Q: The target is a cold-shock protein from Actinomycetota, possibly one domain of it: MPQGTIKSFDHGTRSGSLVLDDMTEFAYDTATFQASALAELRIGQRVRFDLEGSGDDRRVTNLQLVSL

The starting antibody Fv, numbered sequentially along each chain, is: VH: QVQLQQPGAELVKPGASVKLSCKASGYTGTFSLINWVKQRPGQGLEWIGNVFTGFNMFNYNEKFKNKATLTVDTSSSTAYMQLSSLTSDDSAFYYCVRTEGPKGFYWGQGTLVTVSA VL: EIVMTQAAPSVPVTPGESVSISCRSSKSLELDEDDIHLNWFLQRPGQSPQLLIYRASKRASGVPDRFSGSGSETAFTLRTSRVEAEDVGVYYCMQNVQAPFTFGSGTKLELK

Predicted structure:
């Protein structure tokens, strides 16, 4: 699973962005956050995740904290 | 252009600690990723850990978790790595490496740490 | 941890030769067919490493077009055509898809 760091979390929408260790950025949506069963995400948290789809239509799924 | 400045050498005694610096120049953006890499003379490269300077968040290679402590002083654009309980195995070059995207790998010149009785 | 393997520790070359350097990973480095987190660095004698290739196949800024990268999943190749004296040094592959980030053991390119 690739790993990244939480760059943003919008408490209103419960969605945001993460950044890879090459500074590439991916958005995660509300559905992905809800499926994670986390209460919130904080900027700077280390995560691992999967990508579904291909190219520009890739979607972050299976979002998890790494420190566990 | 980002330039990273590291001191050239540190001579230290076994059991002591040393704090290595990595000062950014030329570009001081707040969302930078600074990595630390160990290289024993004539040998390969090992990743120690990194810091997202804007978030002050640190990630460690488990192998170095009890050896290295990473810190950042954002007011001086300087990242630090403290190495503790030094032994001869810690004698190496230590590089800081700034990442600003897939192709933005900027290496410091490295600091040669020599642990000698 | 992802193990990076460079089977050849050194390759002797004559100026003007073409050479290939191999790297294998113990796990796939692909996020997508075009999104492969494999990097190549060159460390010239007495210098710090310098990025040559990122995303398995893309040349870094200022890198001559005689350098190219290829590969997918777990098997990768760096090629350089018409080797020049400035190409002497140690070539490392590196993955940054999963911490701890890991490097190959290096392949030294030496002039005969």
């Amino acid at each position: 699973m690739p790993q990244g760091t939480i760059k943003s979390f919008d408490h209103g929408t419960r969605s945001g962005s993460l950044v890879l260790d090459d500074m590439t950025e991916f958005a995660y949506d509300t559905a992905t956050f809800q499926a994670s069963a986390l209460a919130e995400l904080r900027i700077g948290q280390r995560v691992r995740f999967d990508l579904e789809g291909s190219g520009d239509d890739r979607r972050v799924t299976n979002l998890q904290l790494v420190s566990l | 252009q980002v330039q990273l400045q590291q001191p050239g050498a540190e001579l230290v005694k076994p059991g002591a600690s040393v704090k290595l610096s990595c000062k950014a120049s030329g570009y001081t953006g707040t969302f930078s990723l600074i990595n630390w890499v160990k290289q024993r003379p004539g040998q390969g490269l090992e990743w120690i850990g990194n810091v997202f300077t804007g978030f002050n968040m640190f990630n460690y290679n488990e192998k170095f978790k009890n050896k290295a402590t990473l810190t950042v002083d954002t007011s001086s654009s300087t990242a630090y790595m403290q190495l503790s309980s030094l032994t001869s195995d810690d004698s190496a070059f230590y590089y800081c490496v700034r990442t600003e995207g897939p192709k933005g790998f900027y290496w410091g010149q490295g600091t040669l740490v020599t642990v000698s009785a | 941890e992802i193990v990076m393997t460079q089977a050849a520790p050194s390759v002797p070359v004559t100026p003007g030769e073409s050479v290939s350097i191999s790297c294998r990973s113990s796990k796939s480095l692909e996020l997508d067919e075009d999104d492969i987190h494999l990097n190549w660095f060159l460390q010239r004698p007495g210098q710090s490493p310098q990025l040559l290739i990122y995303r398995a196949s893309k040349r870094a800024s200022g890198v001559p077009d005689r350098f190219s990268g290829s590969g997918s999943e777990t098997a990768f190749t760096l090629r350089t055509s018409r080797v020049e004296a400035e190409d002497v040094g140690v070539y490392y592959c590196m993955q940054n898809v999963q911490a701890p980030f890991t490097f190959g053991s290096g392949t030294k390119l030496e002039l005969k």

A: Every structure and effect on binding here is computed by prediction, not measured.

Q: The first step is VL His37Leu/Ala99Leu, in CDR-L1 and CDR-L3, with no reliable starting pose to show their contacts. Is it predicted to weaken binding?

A: No, it strengthens it greatly, giving the new working design. VL Leu99 packs against target Arg46 and hydrogen-bonds through its backbone to Gln3, while VL Leu37 grazes target Asp22. Added nonpolar surface may settle the pose, though neither mutation is isolated.

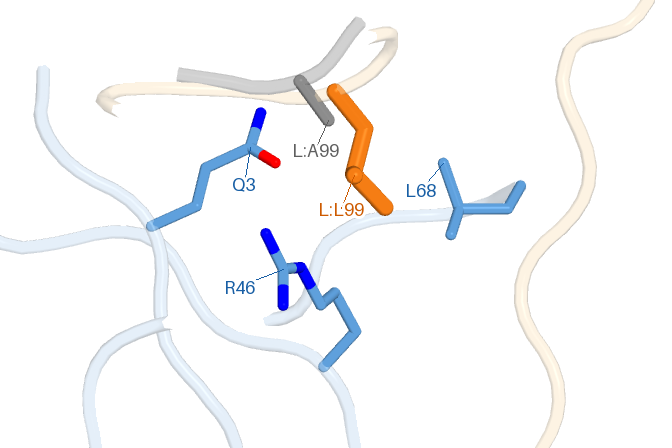
VL Ala99Leu near target Gln3, Arg46 and Leu68, with the old side chain gray, the new orange and the target blue. Throughout, dashed lines are the polar contacts of just the one model drawn; the text follows the consensus of the predictions, so the two can differ.

Q: VH Ser32 brushes target Met23, VH Gly101 in CDR-H3 shares a backbone hydrogen bond with target Asp22, and VL Asn96 grazes target Asp21 and Asp22. Does VH Ser32Gly/Gly101Tyr with VL Asn96Gly undermine the working design?

A: Yes, severely, in the prediction. No reliable pose remains. Tyrosine may not fit where the backbone approaches so closely, but the other mutations could contribute.

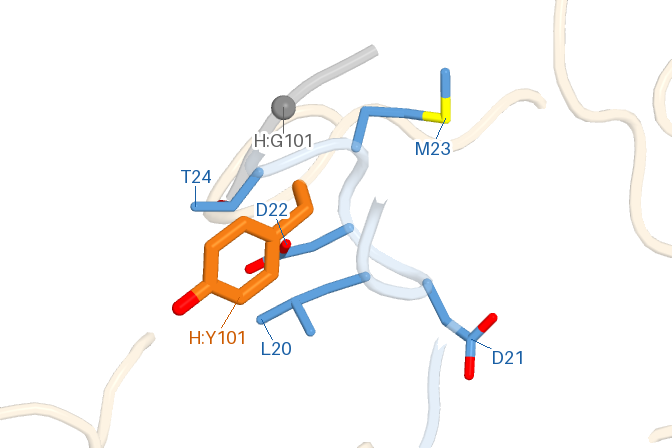
VH Gly101Tyr overlaid on the earlier pose, beside target Leu20 to Thr24.

Q: In CDR-H2, VH Phe52 rests on target Thr5 and Met23, and VH Met57 on target Gly44. Is predicted binding gained or reduced with VH Phe52Trp/Met57Lys plus VL Asn96Thr?

A: Gained, and all three carry forward. VH Trp52 hydrogen-bonds to target Thr5 and extends its packing to Val19 and Asp21. VH Lys57 stays on target Gly44, and VL Thr96 skims Asp21. The larger ring, with its NH donor, is a plausible but unproven cause.

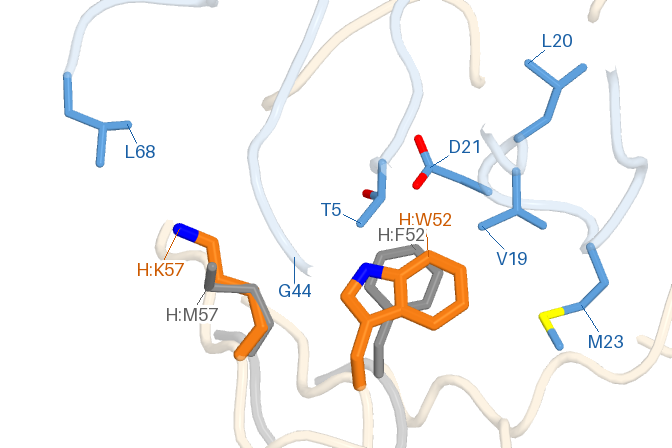
VH Phe52Trp/Met57Lys with target Thr5, Val19, Asp21, Met23 and Gly44.

Q: VL Leu31 in CDR-L1 nestles among target Pro2, Leu20, Phe26, Phe49 and Leu51. How does VL Leu31Ile alter modelled recognition?

A: It worsens sharply, so leucine stays. Isoleucine loses target Leu20 and Phe49. Branching closer to the backbone probably fills this hydrophobic pocket less well.

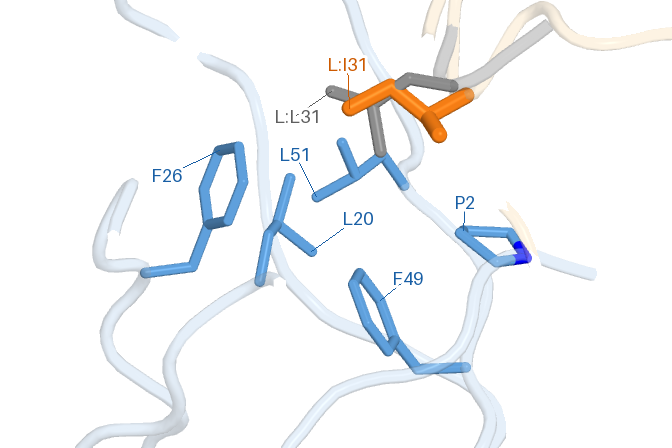
VL Leu31Ile among target Pro2, Leu20, Phe26, Phe49 and Leu51.

Q: VH Pro102 in CDR-H3 lies against target Asp22. Would VH Pro102Glu help or hurt the predicted interaction?

A: Hurt, badly. The glutamate only brushes target Thr24, and surrounding contacts shift, with VL Leu31 losing target Phe49. Proline's rigidity may shape the loop, and another acid near Asp22 could be repelled.

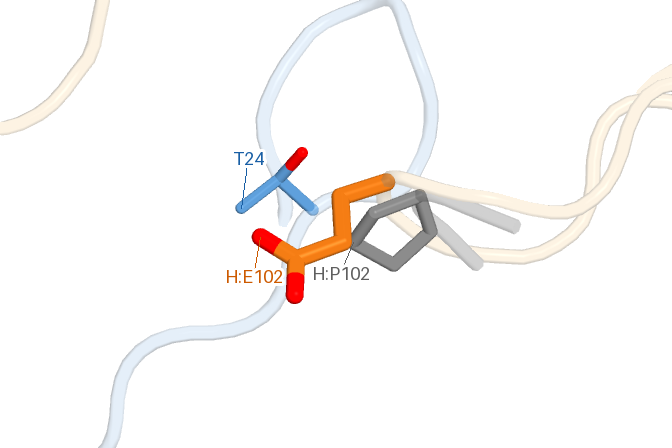
VH Pro102Glu near target Thr24, with the old binder overlaid on the new pose.

Q: VH Lys57 touches target Gly44, VL Glu30 grazes target Pro2, and VL Asp35 forms a salt bridge with target Arg58. What consequence does VH Lys57Thr with VL Glu30Asp/Asp35Ser have?

A: Predicted binding becomes weaker, and the set is dropped. VH Thr57 keeps target Gly44, VL Asp30 has no stable contact, and VL Ser35 only hydrogen-bonds to Arg58. Losing the charge pair is a likely cost.

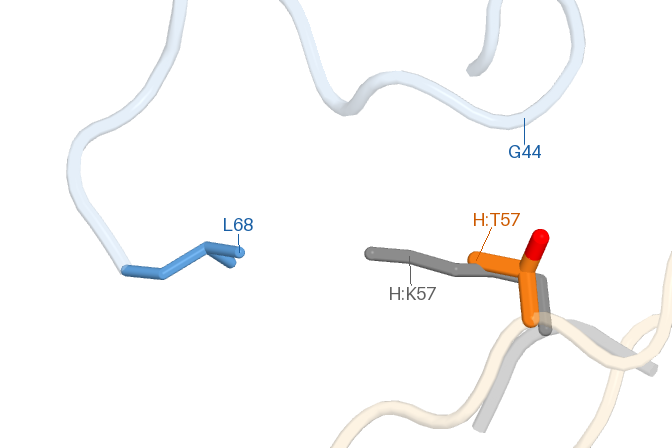
VH Lys57Thr beside target Gly44 and Leu68.

Q: VH Phe55 in CDR-H2 covers target Thr5, Ile43 and Gly44. Does VH Phe55Tyr weaken binding when paired with VL Glu30Leu, at the position skimming target Pro2?

A: No, predicted binding looks about the same, and the working design stands. VH Tyr55 retains only target Ile43, and VL Leu30 still skims Pro2. Keeping a ring against Ile43 may suffice.

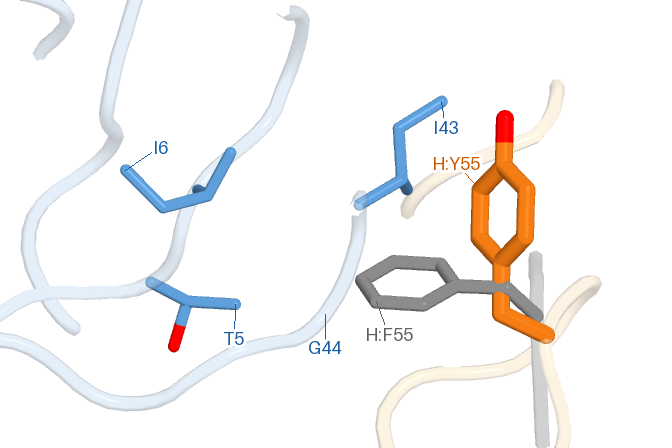
VH Phe55Tyr with target Thr5, Ile6, Ile43 and Gly44.

Q: VH Phe105 meets target Asp22, VL Leu37 lightly touches target Pro2, Leu20 and Asp22, and VL Leu99 holds target Gln3 and Arg46. Does VH Phe105Trp with VL Leu37Ile/Leu99Met undermine the working design?

A: No, it keeps pace in the prediction, without replacing it. VH Trp105 and VL Met99 preserve those contacts, while VL Ile37 grazes only target Leu20. The bond to Gln3 uses the binder's backbone, which probably helps it survive the swap.

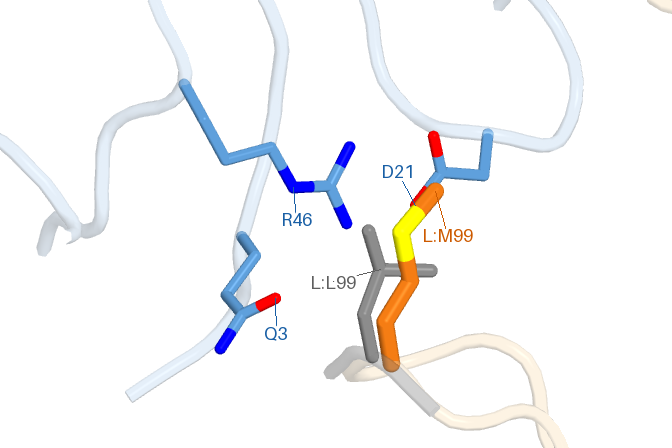
VL Leu99Met with target Gln3, Asp21 and Arg46.

Q: VH Phe31 in CDR-H1 contacts target Val19 and Met23. Is predicted binding gained or reduced when VH Phe31Trp/Phe55Ile joins VL Asp35Tyr, also changing the partners of target Ile43 and Arg58?

A: Reduced, so none is kept. VH Trp31 adds target Lys7 and Ile43, while VH Ile55 keeps only Ile43. VL Tyr35 hydrogen-bonds to target Thr24 and lies against Phe26 and Arg58. These additions may not repay the lost salt bridge and VL Leu31's lost contact with target Leu20.

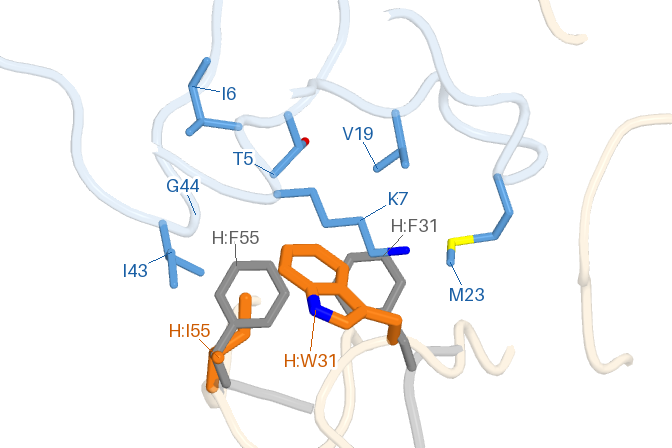
VH Phe31Trp/Phe55Ile near target Thr5, Lys7, Val19, Met23 and Ile43.

Q: How does VH Phe55Tyr/Pro102Val, at the residues on target Ile43 and Asp22 respectively, alter modelled recognition?

A: It worsens greatly, leaving no dependable pose. VH Tyr55 is tolerated in an earlier pairing, so suspicion falls on losing the proline.

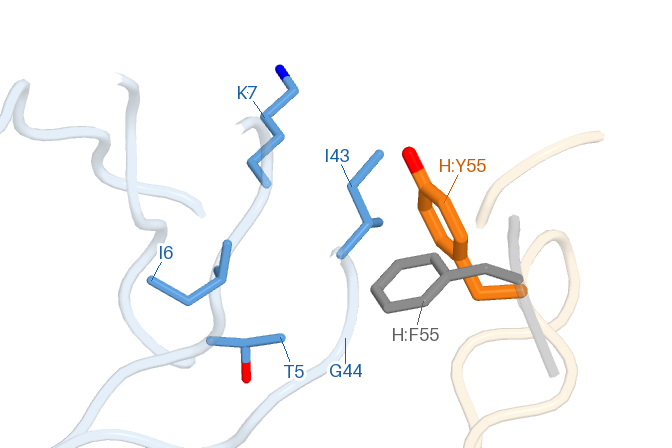
VH Phe55Tyr overlaid on the earlier pose, near target Thr5, Lys7, Ile43 and Gly44.

Q: Would VH Phe31Leu alone, replacing the ring on target Val19 and Met23, help or hurt?

A: Help, by the prediction, and it joins the working design. Leucine touches only target Met23, and VH Phe105 loses target Asp22, so the contacts do not explain the gain. Perhaps a smaller side chain seats more easily.

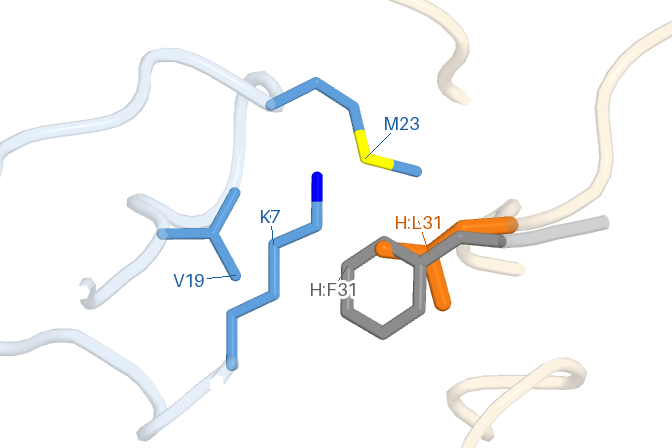
VH Phe31Leu with target Lys7, Val19 and Met23.

Q: VH Asn56 has no lasting target contact, and VH Thr99 sits against target Asp22. What consequence does VH Asn56Gly/Thr99Leu have?

A: Computed binding becomes weaker, so both are dropped. VH Gly56 makes no steady contact and VH Leu99 stays on Asp22. CDR-H3 gains contacts, but VH Trp52 loses target Leu20 and VH Phe55 loses target Lys7, suggesting a shift at CDR-H2's expense.

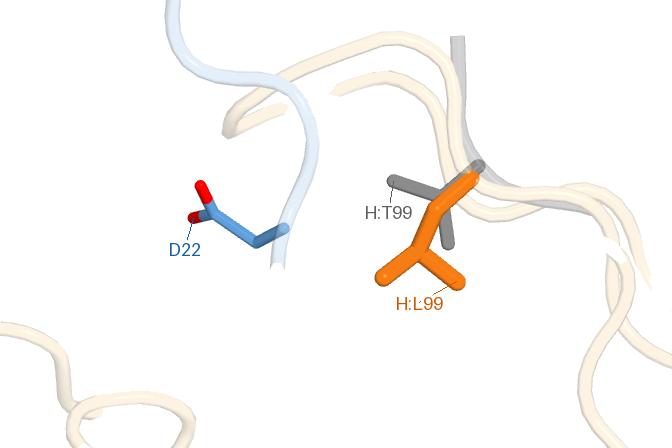
VH Thr99Leu beside target Asp22, with the old binder overlaid on the new pose.

Q: VH Gly101 now grazes target Asp22 and Met23. Is VH Gly101Phe expected to weaken binding?

A: Yes, drastically, and no reliable pose survives. This lone mutation suggests the loop needs glycine's small size or backbone freedom.

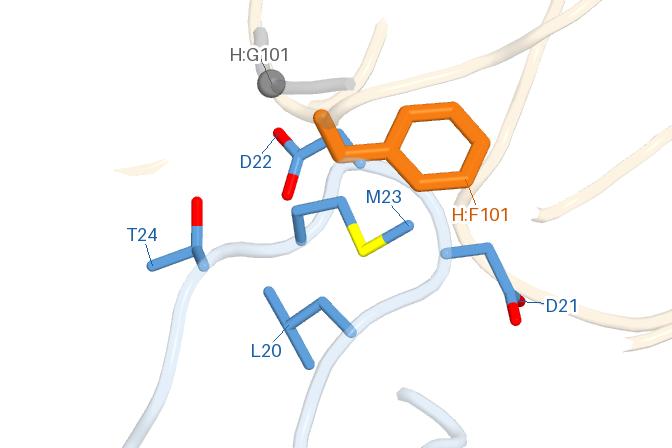
VH Gly101Phe overlaid on the earlier pose, beside target Leu20 to Thr24.

Q: VH Trp52 spans target Thr5, Val19, Leu20, Asp21 and Met23, while VH Glu100 brushes Met23. Does VH Trp52Tyr/Glu100Asp undermine the working design?

A: Yes, it is predicted to. VH Tyr52 hydrogen-bonds to target Asp21 but loses Leu20, and VH Asp100 grazes target Asp22 and Met23. The smaller ring or an acid near Asp22 could be responsible.

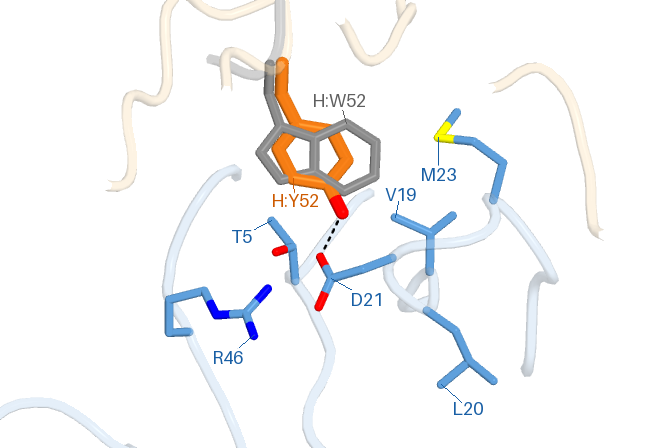
VH Trp52Tyr with target Thr5, Val19, Leu20, Asp21 and Met23.

Q: VL Phe101 in CDR-L3 leans on target Asp21, and VH Glu100 and Gly101 skim target Met23. Is predicted binding gained or reduced with VH Glu100Asp/Gly101Lys plus VL Phe101Lys?

A: Greatly reduced, with no trustworthy pose. Lysines might seem suited to this acidic loop, but losing the glycine could alone account for the result.

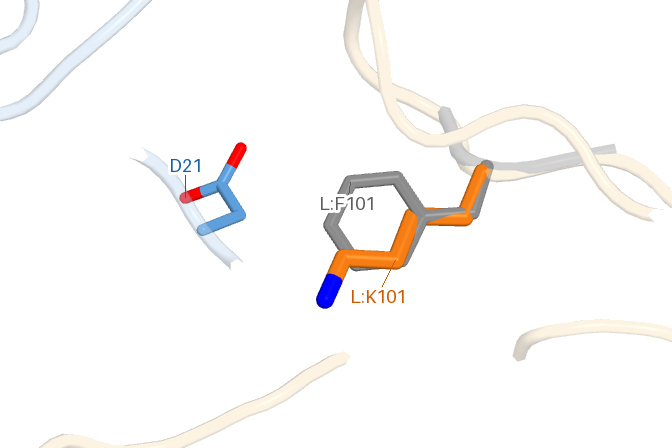
VL Phe101Lys overlaid on the earlier pose, near target Asp21.

Q: How does VH Glu100Ile/Pro102Tyr, at the residues by target Met23 and Asp22 respectively, alter modelled recognition?

A: It worsens. VH Ile100 still just brushes Met23, and VH Tyr102 only grazes Asp22, again suggesting that proline fits best.

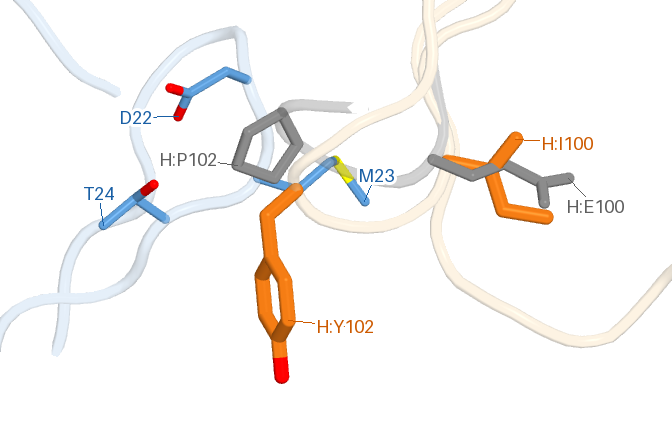
VH Glu100Ile/Pro102Tyr with target Asp22, Met23 and Thr24.

Q: Which design is best overall?

A: The one with VH Phe31Leu/Phe52Trp/Met57Lys and VL His37Leu/Asn96Thr/Ala99Leu. It is predicted to bind far better than the start, with moderate confidence in its interface: VH: QVQLQQPGAELVKPGASVKLSCKASGYTGTLSLINWVKQRPGQGLEWIGNVWTGFNKFNYNEKFKNKATLTVDTSSSTAYMQLSSLTSDDSAFYYCVRTEGPKGFYWGQGTLVTVSA VL: EIVMTQAAPSVPVTPGESVSISCRSSKSLELDEDDILLNWFLQRPGQSPQLLIYRASKRASGVPDRFSGSGSETAFTLRTSRVEAEDVGVYYCMQTVQLPFTFGSGTKLELK

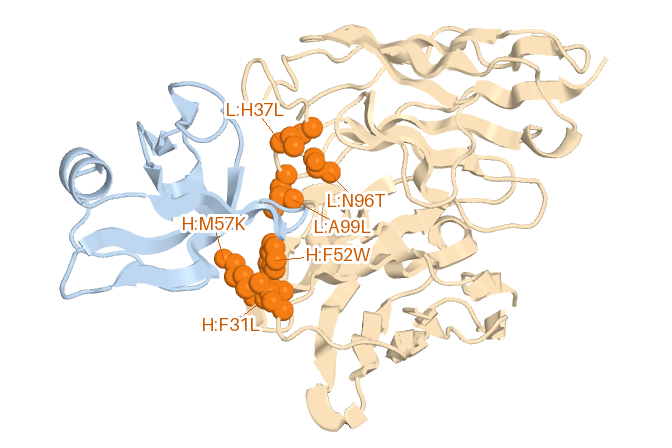
The final complex, target pale blue and binder pale orange, with side chains that differ from the start as orange spheres.

Q: What does this target want from a binder?

A: The predictions favor leucine at VL 31 for the hydrophobic pocket, tryptophan at VH 52 across target Thr5, Val19 and Met23, and leucine over phenylalanine at VH 31. They also favor an aromatic at VH 55 by target Ile43, and leucine or methionine at VL 99 against target Arg46.

In the model, target Arg58 pairs with VL Asp32 and Asp35, and target Asp22 with VL Arg55, so those charges look worth keeping. Beside Asp22, the predictions favor retaining VH Gly101 and Pro102. They argue against replacing either, putting isoleucine at VL 31, or adding bulk merely to gain contacts.